Notes on a Minibinder for a UDP-N-acetylglucosamine 2-epimerase

The most distinctive residue of this site is a phenylalanine on a short strand of the target, a broad aromatic side chain on a strand whose backbone is also open to pairing. The target is UDP-N-acetylglucosamine 2-epimerase from a hydrothermal vent metagenome, and the sequence used may be only one domain of it. The binder is a minibinder of 64 residues.

Target sequence: MLGPVRQEVLSGYSNKSKFDKLNTKLKYFEDTQIVDDDYVQAATFSNTCRSKGVQGSHIDFLICAVAFRLKSEIFTTDNDFSYYEKHIPIQLFKM
Starting binder sequence: QPSFFIIFSYRFLKKVLDAIDDDDEKADEFLSLIAEISKNPGGENYRELISRLRRFIKKHLGQQ

In silico complex, binder last:
């Protein structure tokens, strides 16, 4: 699991009890290391998509950058990633 | 070979966890399943794990 993904998931729960339970469950995931080059690549992907009229979040393009480096597929139900796939070199996992 | 690693988006994870928010057993089932898939996406049980995930999504998110 990526650190920013863990952060975004947990930050959606302002209830302390729910936050603590979820944080405990997420500790079973090994963290995938994000390296400095991933942030640069994410910026490049963001600029490429924006130049084509496609906007996305910082975390979306971090996911794309890490997946690109690791030659990994992205599992999502978010349609925004299908728009990114048109302009940057990511692969979506098909259900 | 590109199937050896799968990265789950935060929107997908959050959508499922919101849908099962009050059920610790469902949350444990979901997070265990995606953890297994993430560790060995090309392993012996990969197709079975993906099938279980599809059934889980349909059962708990099919309408939402």
């Amino acid at each position: 699991m990526l650190g920013p993904v863990r952060q975004e998931v947990l930050s959606g729960y302002s209830n302390k009890s729910k936050f603590d339970k979820l944080n405990t469950k997420l500790k079973y995931f090994e963290d995938t290391q994000i390296v400095d080059d991933d942030y640069v690549q994410a910026a490049t992907f963001s600029n490429t998509c924006r130049s084509k009229g496609v906007q996305g979040s910082h975390i979306d393009f971090l996911i794309c950058a890490v997946a690109f480096r690791l030659k990994s597929e992205i599992f999502t139900t978010d349609n925004d990633f299908s728009y990114y796939e048109k302009h940057i070199p990511i692969q979506l996992f098909k259900m | 070979q590109p199937s050896f690693f799968i990265i789950f988006s935060y929107r997908f994870l959050k959508k499922v966890l919101d849908a099962i928010d009050d059920d610790d057993e469902k949350a444990d089932e979901f997070l265990s399943l995606i953890a297994e898939i993430s560790k060995n996406p090309g392993g012996e049980n990969y197709r079975e794990l993906i099938s279980r995930l599809r059934r889980f999504i349909k059962k708990h998110l099919g309408q939402q």

That phenylalanine is the target's F75. In the starting model, the binder's first strand ran alongside it: I7 and S9 formed backbone hydrogen bonds there, while F8, F12, L53 and I57 lay against the F75 side chain. Around this center, the binder's helix 1 met the target helices at V5, E8, V9 and I59. Binder aspartates at 21, 22, 24 and 28 faced target lysines K18, K21 and K25, helix 2 covered target F29, and helix 3 reached F93 and M95.

Structures and outcomes alike are computed here: complexes were predicted, then judged at the interface, and nothing was measured. Whether any of these designs really binds is unknown. Each variant is compared with the template, meaning the best design so far, and replaces it only when predicted to be better.

The first variant carried F5R on strand 1, A35R on helix 2 and I57V on helix 3. Relative to the template, these changes were predicted to favor complex formation, and the variant became the new template. F5 had rested on target S72 and shared a backbone hydrogen bond with E73; R5 hydrogen-bonded to T32, and its backbone to S72. A35 had touched only F29, whereas R35 covered Y28 and F29. V57 lost the steady contact I57 had made with F75 and M95. The longer arginines probably reached more of the target, though the three changes cannot be separated.

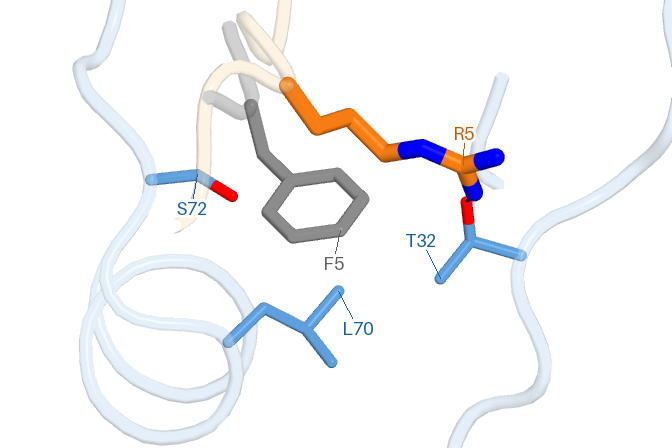
Close-up of F5R with target residues T32, L70 and S72; the old side chain is gray, the new one orange and the target blue. Throughout, dashed lines are the polar contacts of just the one model drawn; only those that persist from model to model count as bonds in the text.

The next variant combined F8D on strand 1 with Y10H on helix 1 and L31V on helix 2. The predicted verdict on binding was that it worsened, so the template stayed. In the template, F8 lay against target F75, Y10 against V5, E8 and I59, and L31 against K25, L26 and F29. The new complex was not predicted reliably enough to read its contacts. A charged aspartate is a poor partner for an aromatic ring, which may explain part of the loss, but nothing here isolates F8D.

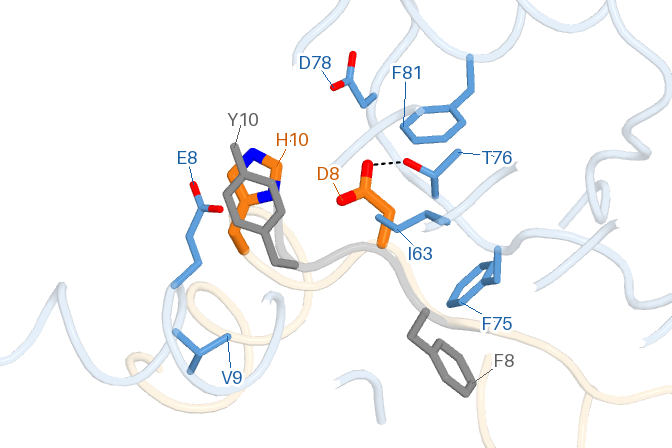
Close-up of Y10H and F8D, with target residues including E8, V9, F75 and D78.

I50L, on helix 3, was then evaluated alone. This binder was predicted to bind more strongly than the template, and it was carried forward. Both the old isoleucine and the new leucine sat against target F93, so the direct contact does not explain the gain. Elsewhere the picture was mixed: R5 gained a salt bridge with target E30 and F8 reached F29, while I7 lost V66 and S72 and S9 lost T76. Leucine is the same size as isoleucine but differently branched, and that may have let the neighbors settle differently.

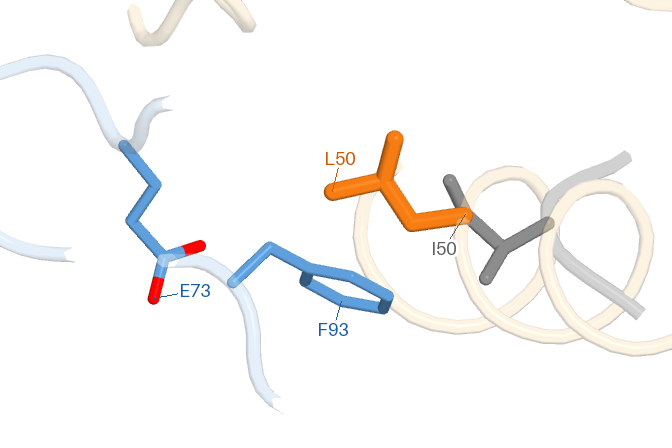
Close-up of I50L, with target residues E73 and F93.

Another variant joined D21E, in the loop after helix 1, to I34L and S38Q on helix 2. What these changes did together, by prediction, was reduce binding, and the template was kept. D21 had only grazed target K25, and E21 made no steady contact. I34 had touched Y28 and F29; L34 kept only F29. The S38 side chain had hydrogen-bonded to the backbone of Y28, while Q38 merely brushed M1 and F29. R5 also lost its salt bridge with E30. The missing polar bonds are a plausible cause, with no single change to blame.

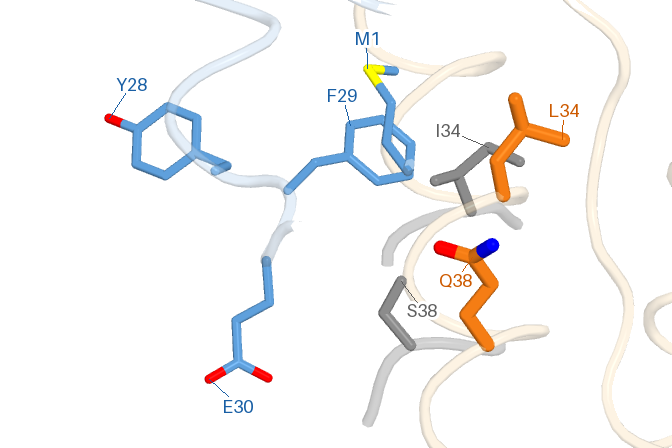
Close-up of S38Q and I34L, with target residues M1, Y28, F29 and E30.

I6A on strand 1 came next, together with Y10H and K15D on helix 1. With these in place, the binder was predicted to outperform the template by a large margin, and it became the new template. I6 had touched target E73 and F75; A6 kept F75. Y10 had met V5, E8 and V9, and H10 met V5, E8 and I59. K15 had little contact with T77, but D15 hydrogen-bonded to it. The whole pose shifted, and strand 1 regained contacts with E73, S72 and T76. The new polar bond to T77 may have helped, but the credit is shared. Y10H had also appeared in the losing variant with F8D, so its company matters.

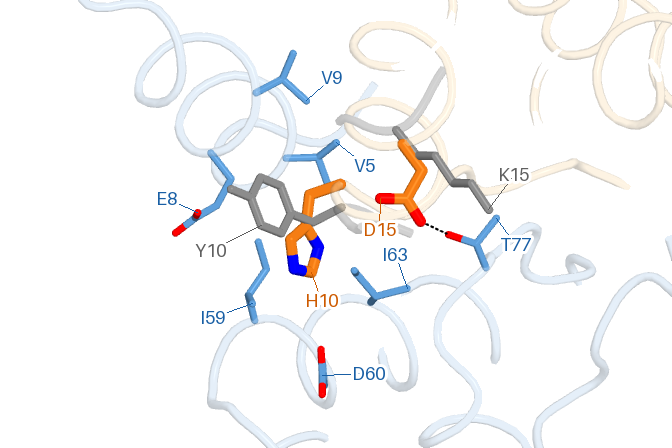
Close-up of Y10H and K15D, with target residues including V5, E8, I59 and T77.

F8N on strand 1 was then combined with D24Q on helix 2 and L61M on helix 3. Probably, this left the binder holding the target much less tightly, so the template stayed. F8 had lain against target F75, and N8 only skimmed V5 and F75. D24 had formed a salt bridge with K25, which Q24 replaced with a hydrogen bond. L61 gave up a slight touch on T77, and binder K14 lost its salt bridge with E8. A small polar asparagine likely offers F75 too little surface, though F8N was not tested alone.

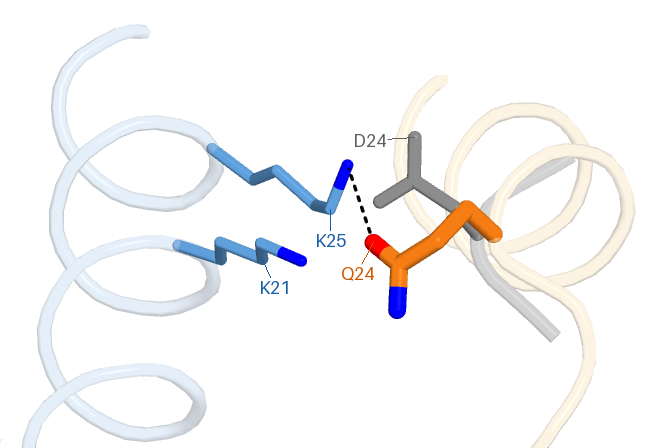
Close-up of D24Q, with target residues K21 and K25.

The following variant held S3D near the start of the chain, D24N on helix 2 and L50M on helix 3. Relative to the template, the set was predicted to disfavor complex formation, and it was dropped. S3 had brushed target K71, and D3 held nothing steadily. D24 lost its salt bridge with K25, leaving N24 in weak contact with K21 and K25. M50 kept F75 and F93, as L50 had. The likeliest reason is charge: neutral asparagine cannot form a salt bridge with lysine.

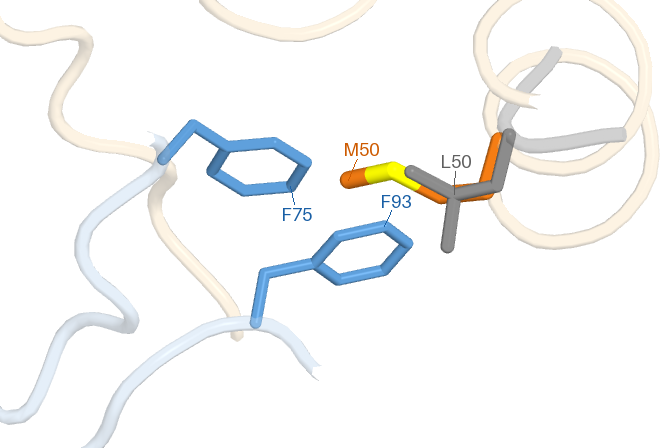
Close-up of L50M, with target residues F75 and F93.

L13F, on helix 1, was tested alone. The predicted verdict on binding was steady, about the same as the template, which was retained. L13 had touched only target V9, while F13 spread over M1, V5 and V9, and binder R54 gained M95. A larger aromatic side chain plausibly covers more of this greasy patch, yet the added contact brought no clear predicted gain by itself.

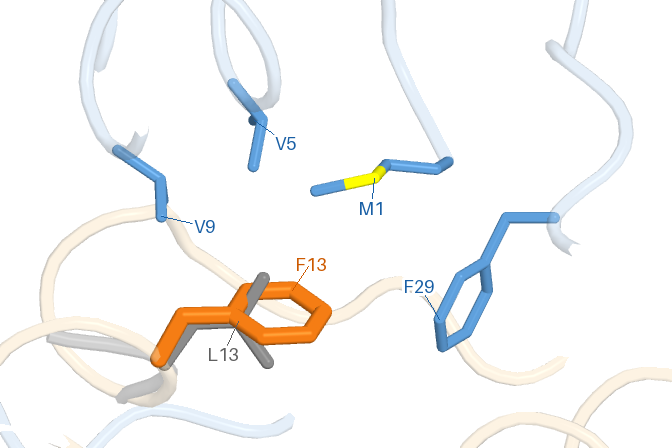
Close-up of L13F, with target residues M1, V5, V9 and F29.

F12Y on helix 1 was evaluated with D24P and R35K on helix 2. This binder was predicted to bind more weakly than the template, which therefore remained. Y12 kept all the contacts of F12, with target F75, T76 and M95. D24 had a salt bridge with K25; P24 had only a faint touch. K35 still lay against Y28 and F29 but lost the side-chain hydrogen bond R35 had made to the backbone of Y28. Losing those polar links probably hurt, though the shares are unknown.

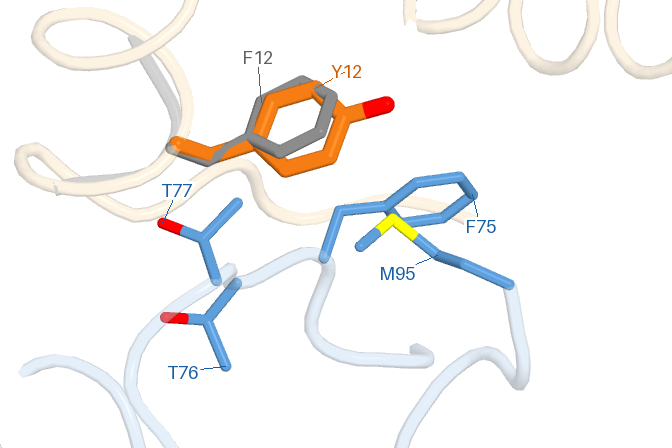
Close-up of F12Y, with target residues F75, T76, T77 and M95.

Another variant placed F12W on helix 1 beside L31M on helix 2 and L50V on helix 3. What this combination did, by prediction, was reduce binding sharply, and the template stood. F12 had met target F75, T76 and M95; L31 had met K25, L26 and F29; L50 had met F75 and F93. The new pose was too uncertain for any contact to be trusted. Tryptophan may be too bulky for the place F12 occupied, but that remains a guess.

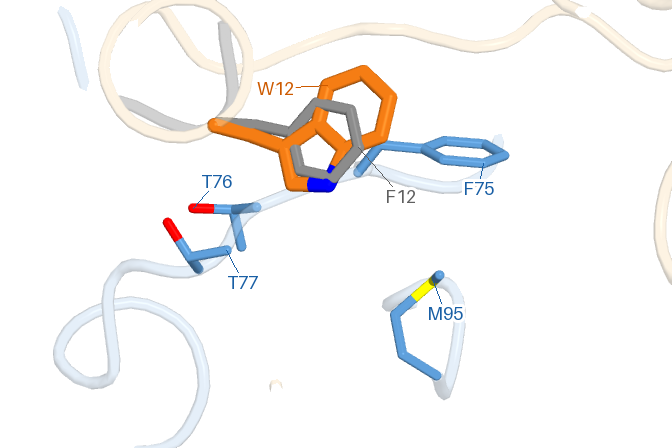
Close-up of F12W, with target residues F75, T76, T77 and M95.

R11K on helix 1, I34S on helix 2 and R54Q on helix 3 were changed together. With them in place, the binder was predicted to underperform the template, which was kept. The listed contacts were unchanged: residue 11 held target T77 through its backbone and lay against D78, residue 34 touched F29, and residue 54 lay against F93 and bonded through its side chain to the backbone of K94. Contacts therefore do not explain the loss. One possibility is that small, polar serine buries less greasy surface against F29.

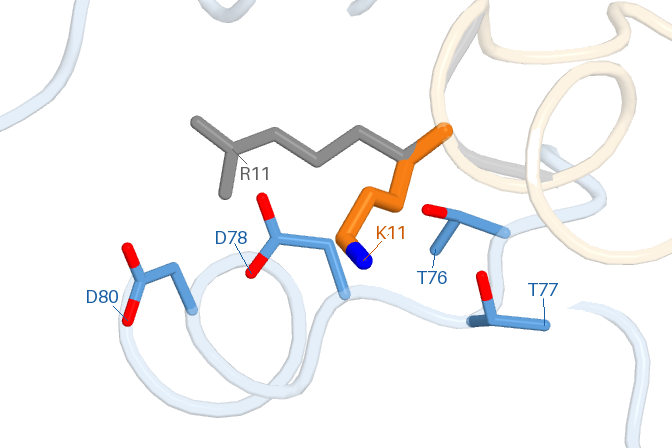
Close-up of R11K, with target residues T76, T77, D78 and D80.

S38E, on helix 2, was made alone. Probably, it left the binder holding the target just as tightly, and the template was not replaced. S38 had no steady contact, whereas the E38 side chain hydrogen-bonded to the backbone of target M1 and lay against F29. The longer side chain likely accounts for the new reach, but the gain was apparently too small to count.

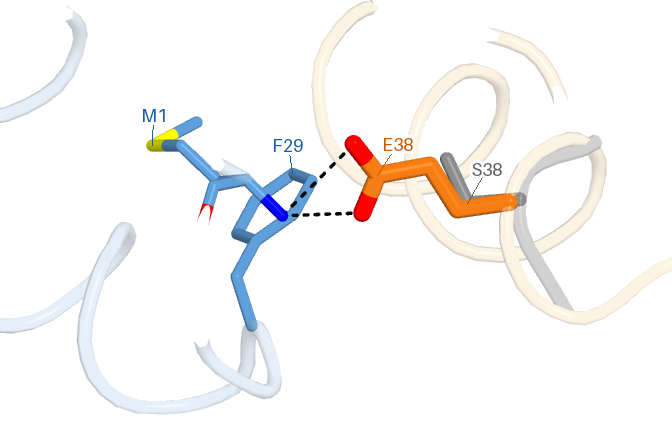
Close-up of S38E, with target residues M1 and F29.

The next variant had I7M on strand 1, D24S on helix 2 and Q63L near the end of the chain. Relative to the template, it was predicted to disfavor complex formation, and it was set aside. M7 kept the backbone bonds to target E73 and F75 and traded S72 for L2, V66 and I74. S24 lost K25 altogether, and residue 63 made only slight contact before and after. R11 also lost its backbone bond to T77. The missing charge opposite K25 is a reasonable suspect, not a proven one.

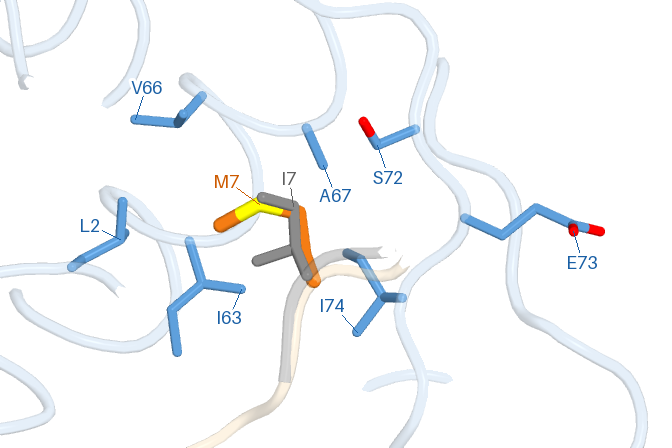
Close-up of I7M, with target residues including L2, V66, A67 and S72.

F4D and A6L, near and on strand 1, were joined by L61I on helix 3. The predicted verdict on binding was that it worsened, so the template held. F4 had touched target E73, and D4 instead bonded through its backbone to S72. A6 had met F75, and L6 met E73, F75 and F93. I61 lost a slight touch on T77. Meanwhile F12 let go of M95 and L50 of F75. The bulkier L6 may have crowded those neighbors, though the other changes could share the cause.

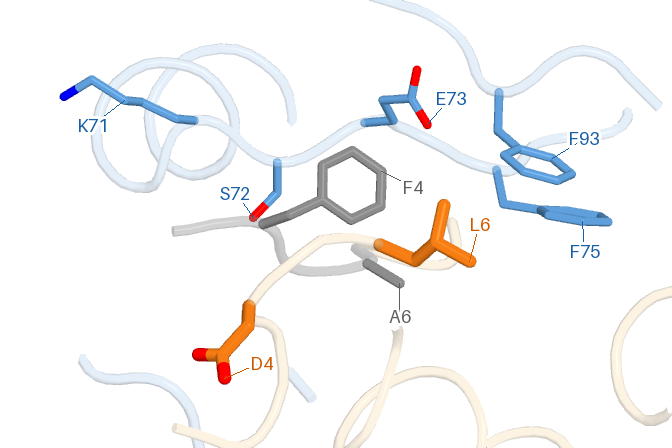
Close-up of A6L and F4D, with target residues K71, S72, E73, F75 and F93.

S9V, just after strand 1, was evaluated with H10Y on helix 1 and D22N in the following loop. This binder was predicted to bind far more weakly than the template, which remained. V9 kept the backbone bond to target F75 but lost the hydrogen bond S9 had made to T76, turning toward I63 and F81 as well. H10 had met V5, E8 and I59, while Y10 met only E8. N22 lost the salt bridge with K18. The lost polar and charged partners fit the result, but their separate weights are unknown.

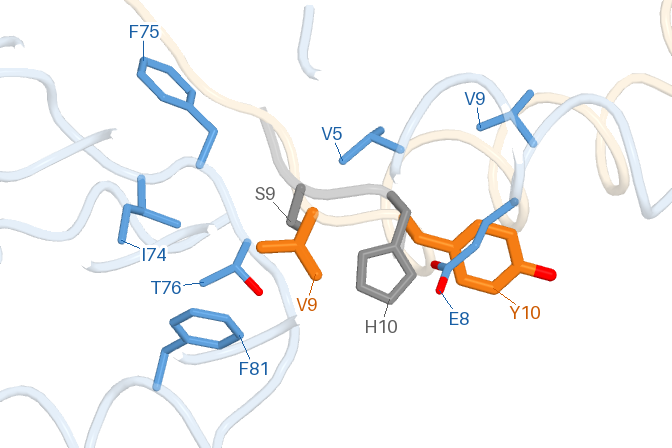
Close-up of H10Y and S9V, with target residues including V5, E8, F75 and T76.

Then came R11V on helix 1 with L50S and L53H on helix 3. What they did together, by prediction, was reduce binding greatly, and the template was kept. V11 still touched target D78 but lost the backbone bond to T77. L50 had met F75 and F93, and S50 met only F93. H53 stayed against F75, as L53 had. Swapping leucines for polar residues beside two aromatics probably cost greasy contact, though R11V may also have contributed.

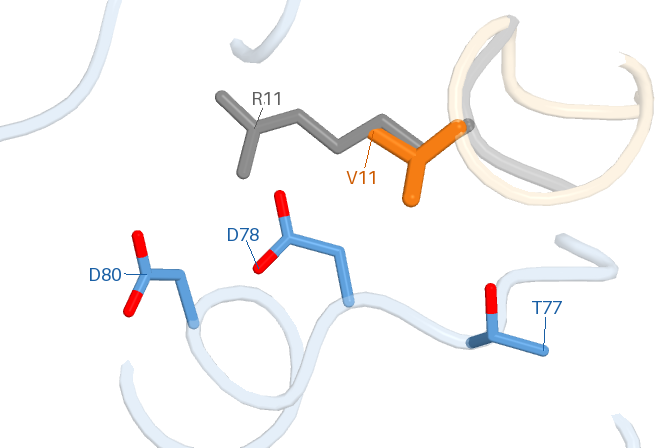
Close-up of R11V, with target residues T77, D78 and D80.

D15N on helix 1 was combined with L53K and R54I on helix 3. With these in place, the binder was predicted to underperform the template by a wide margin, and it was not carried forward. N15 kept the hydrogen bond to target T77. L53 had lain against F75, but K53 held nothing steadily. I54 met F75 and M95, giving up F93 and the side-chain bond R54 had made to the backbone of K94. A charged lysine is likely a poor match for the F75 ring, though the blame cannot be assigned.

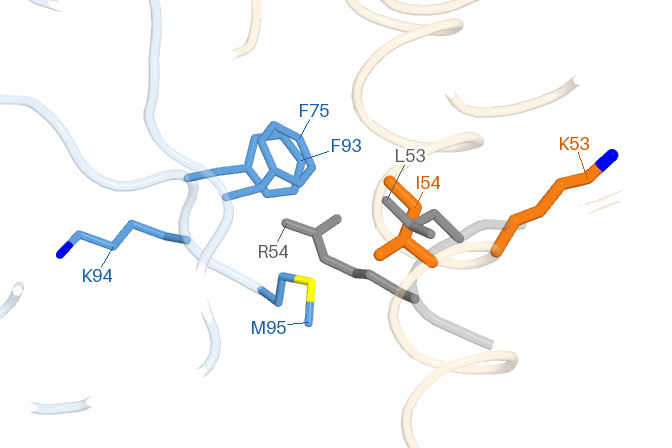
Close-up of R54I and L53K, with target residues F75, F93, K94 and M95.

The last variant brought together F12L and L13F on helix 1 and S38E on helix 2. Probably, it left the binder holding the target more tightly than the template did, and it was carried forward. L12 kept only target F75, where F12 had also met T76 and M95. F13 covered M1, V5 and V9, and E38 bonded to the backbone of M1 and lay against F29. Binder Y46 and R47 both gained E73. L13F and S38E had each been neutral alone, so the gain may come from F12L or from the combination; smaller L12 may simply sit better beside F13.

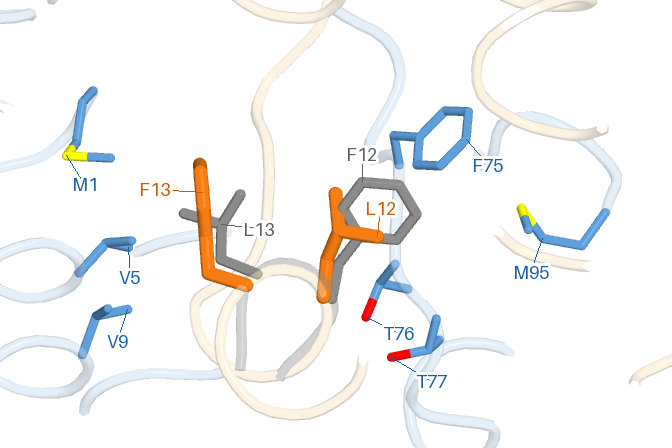
Close-up of F12L and L13F, with target residues including M1, V5, V9, F75 and M95.

This last template is the best design overall, predicted to be far better than the start. It differs by F5R, I6A, Y10H, F12L, L13F, K15D, A35R, S38E, I50L and I57V.

Final binder sequence: QPSFRAIFSHRLFKDVLDAIDDDDEKADEFLSLIREIEKNPGGENYRELLSRLRRFVKKHLGQQ

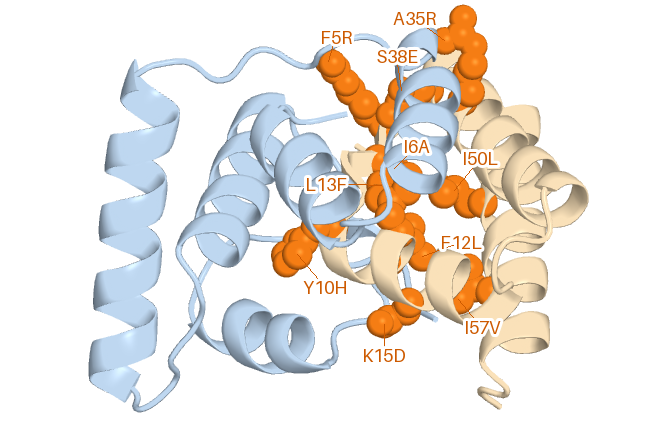
The whole final complex, with the target pale blue, the binder pale orange and the side chains that differ from the start shown as orange spheres.

What does this target want from a binder? The predictions favor a strand paired with E73 and F75 of the target, with greasy side chains around the F75 ring. Binder position 8 is best left aromatic, since aspartate and asparagine there both came in losing variants. Leucine suits position 50, the one gain isolated to a single change, and it is also the safer choice at 53, where histidine and lysine came with large losses. At position 12, leucine appeared in the best design, while tyrosine and tryptophan appeared in weaker ones. Position 6 seems to prefer small alanine to leucine.

Opposite the target's lysines, the predictions favor keeping acids. Every replacement of D24, whether glutamine, asparagine, proline or serine, came in a losing variant, and so did D22N, though always with other changes. S9 and D15 offer polar contacts to T76 and T77, and R35 suits the Y28 and F29 surface. Phenylalanine at 13 and glutamate at 38 add contacts but were neutral alone. Histidine at 10 was present in both a large gain and a loss, so it is best judged with its neighbors. The things to avoid are charged or small polar residues against F75 and neutral ones facing the lysines, with the reminder that most of these lessons come from changes made together.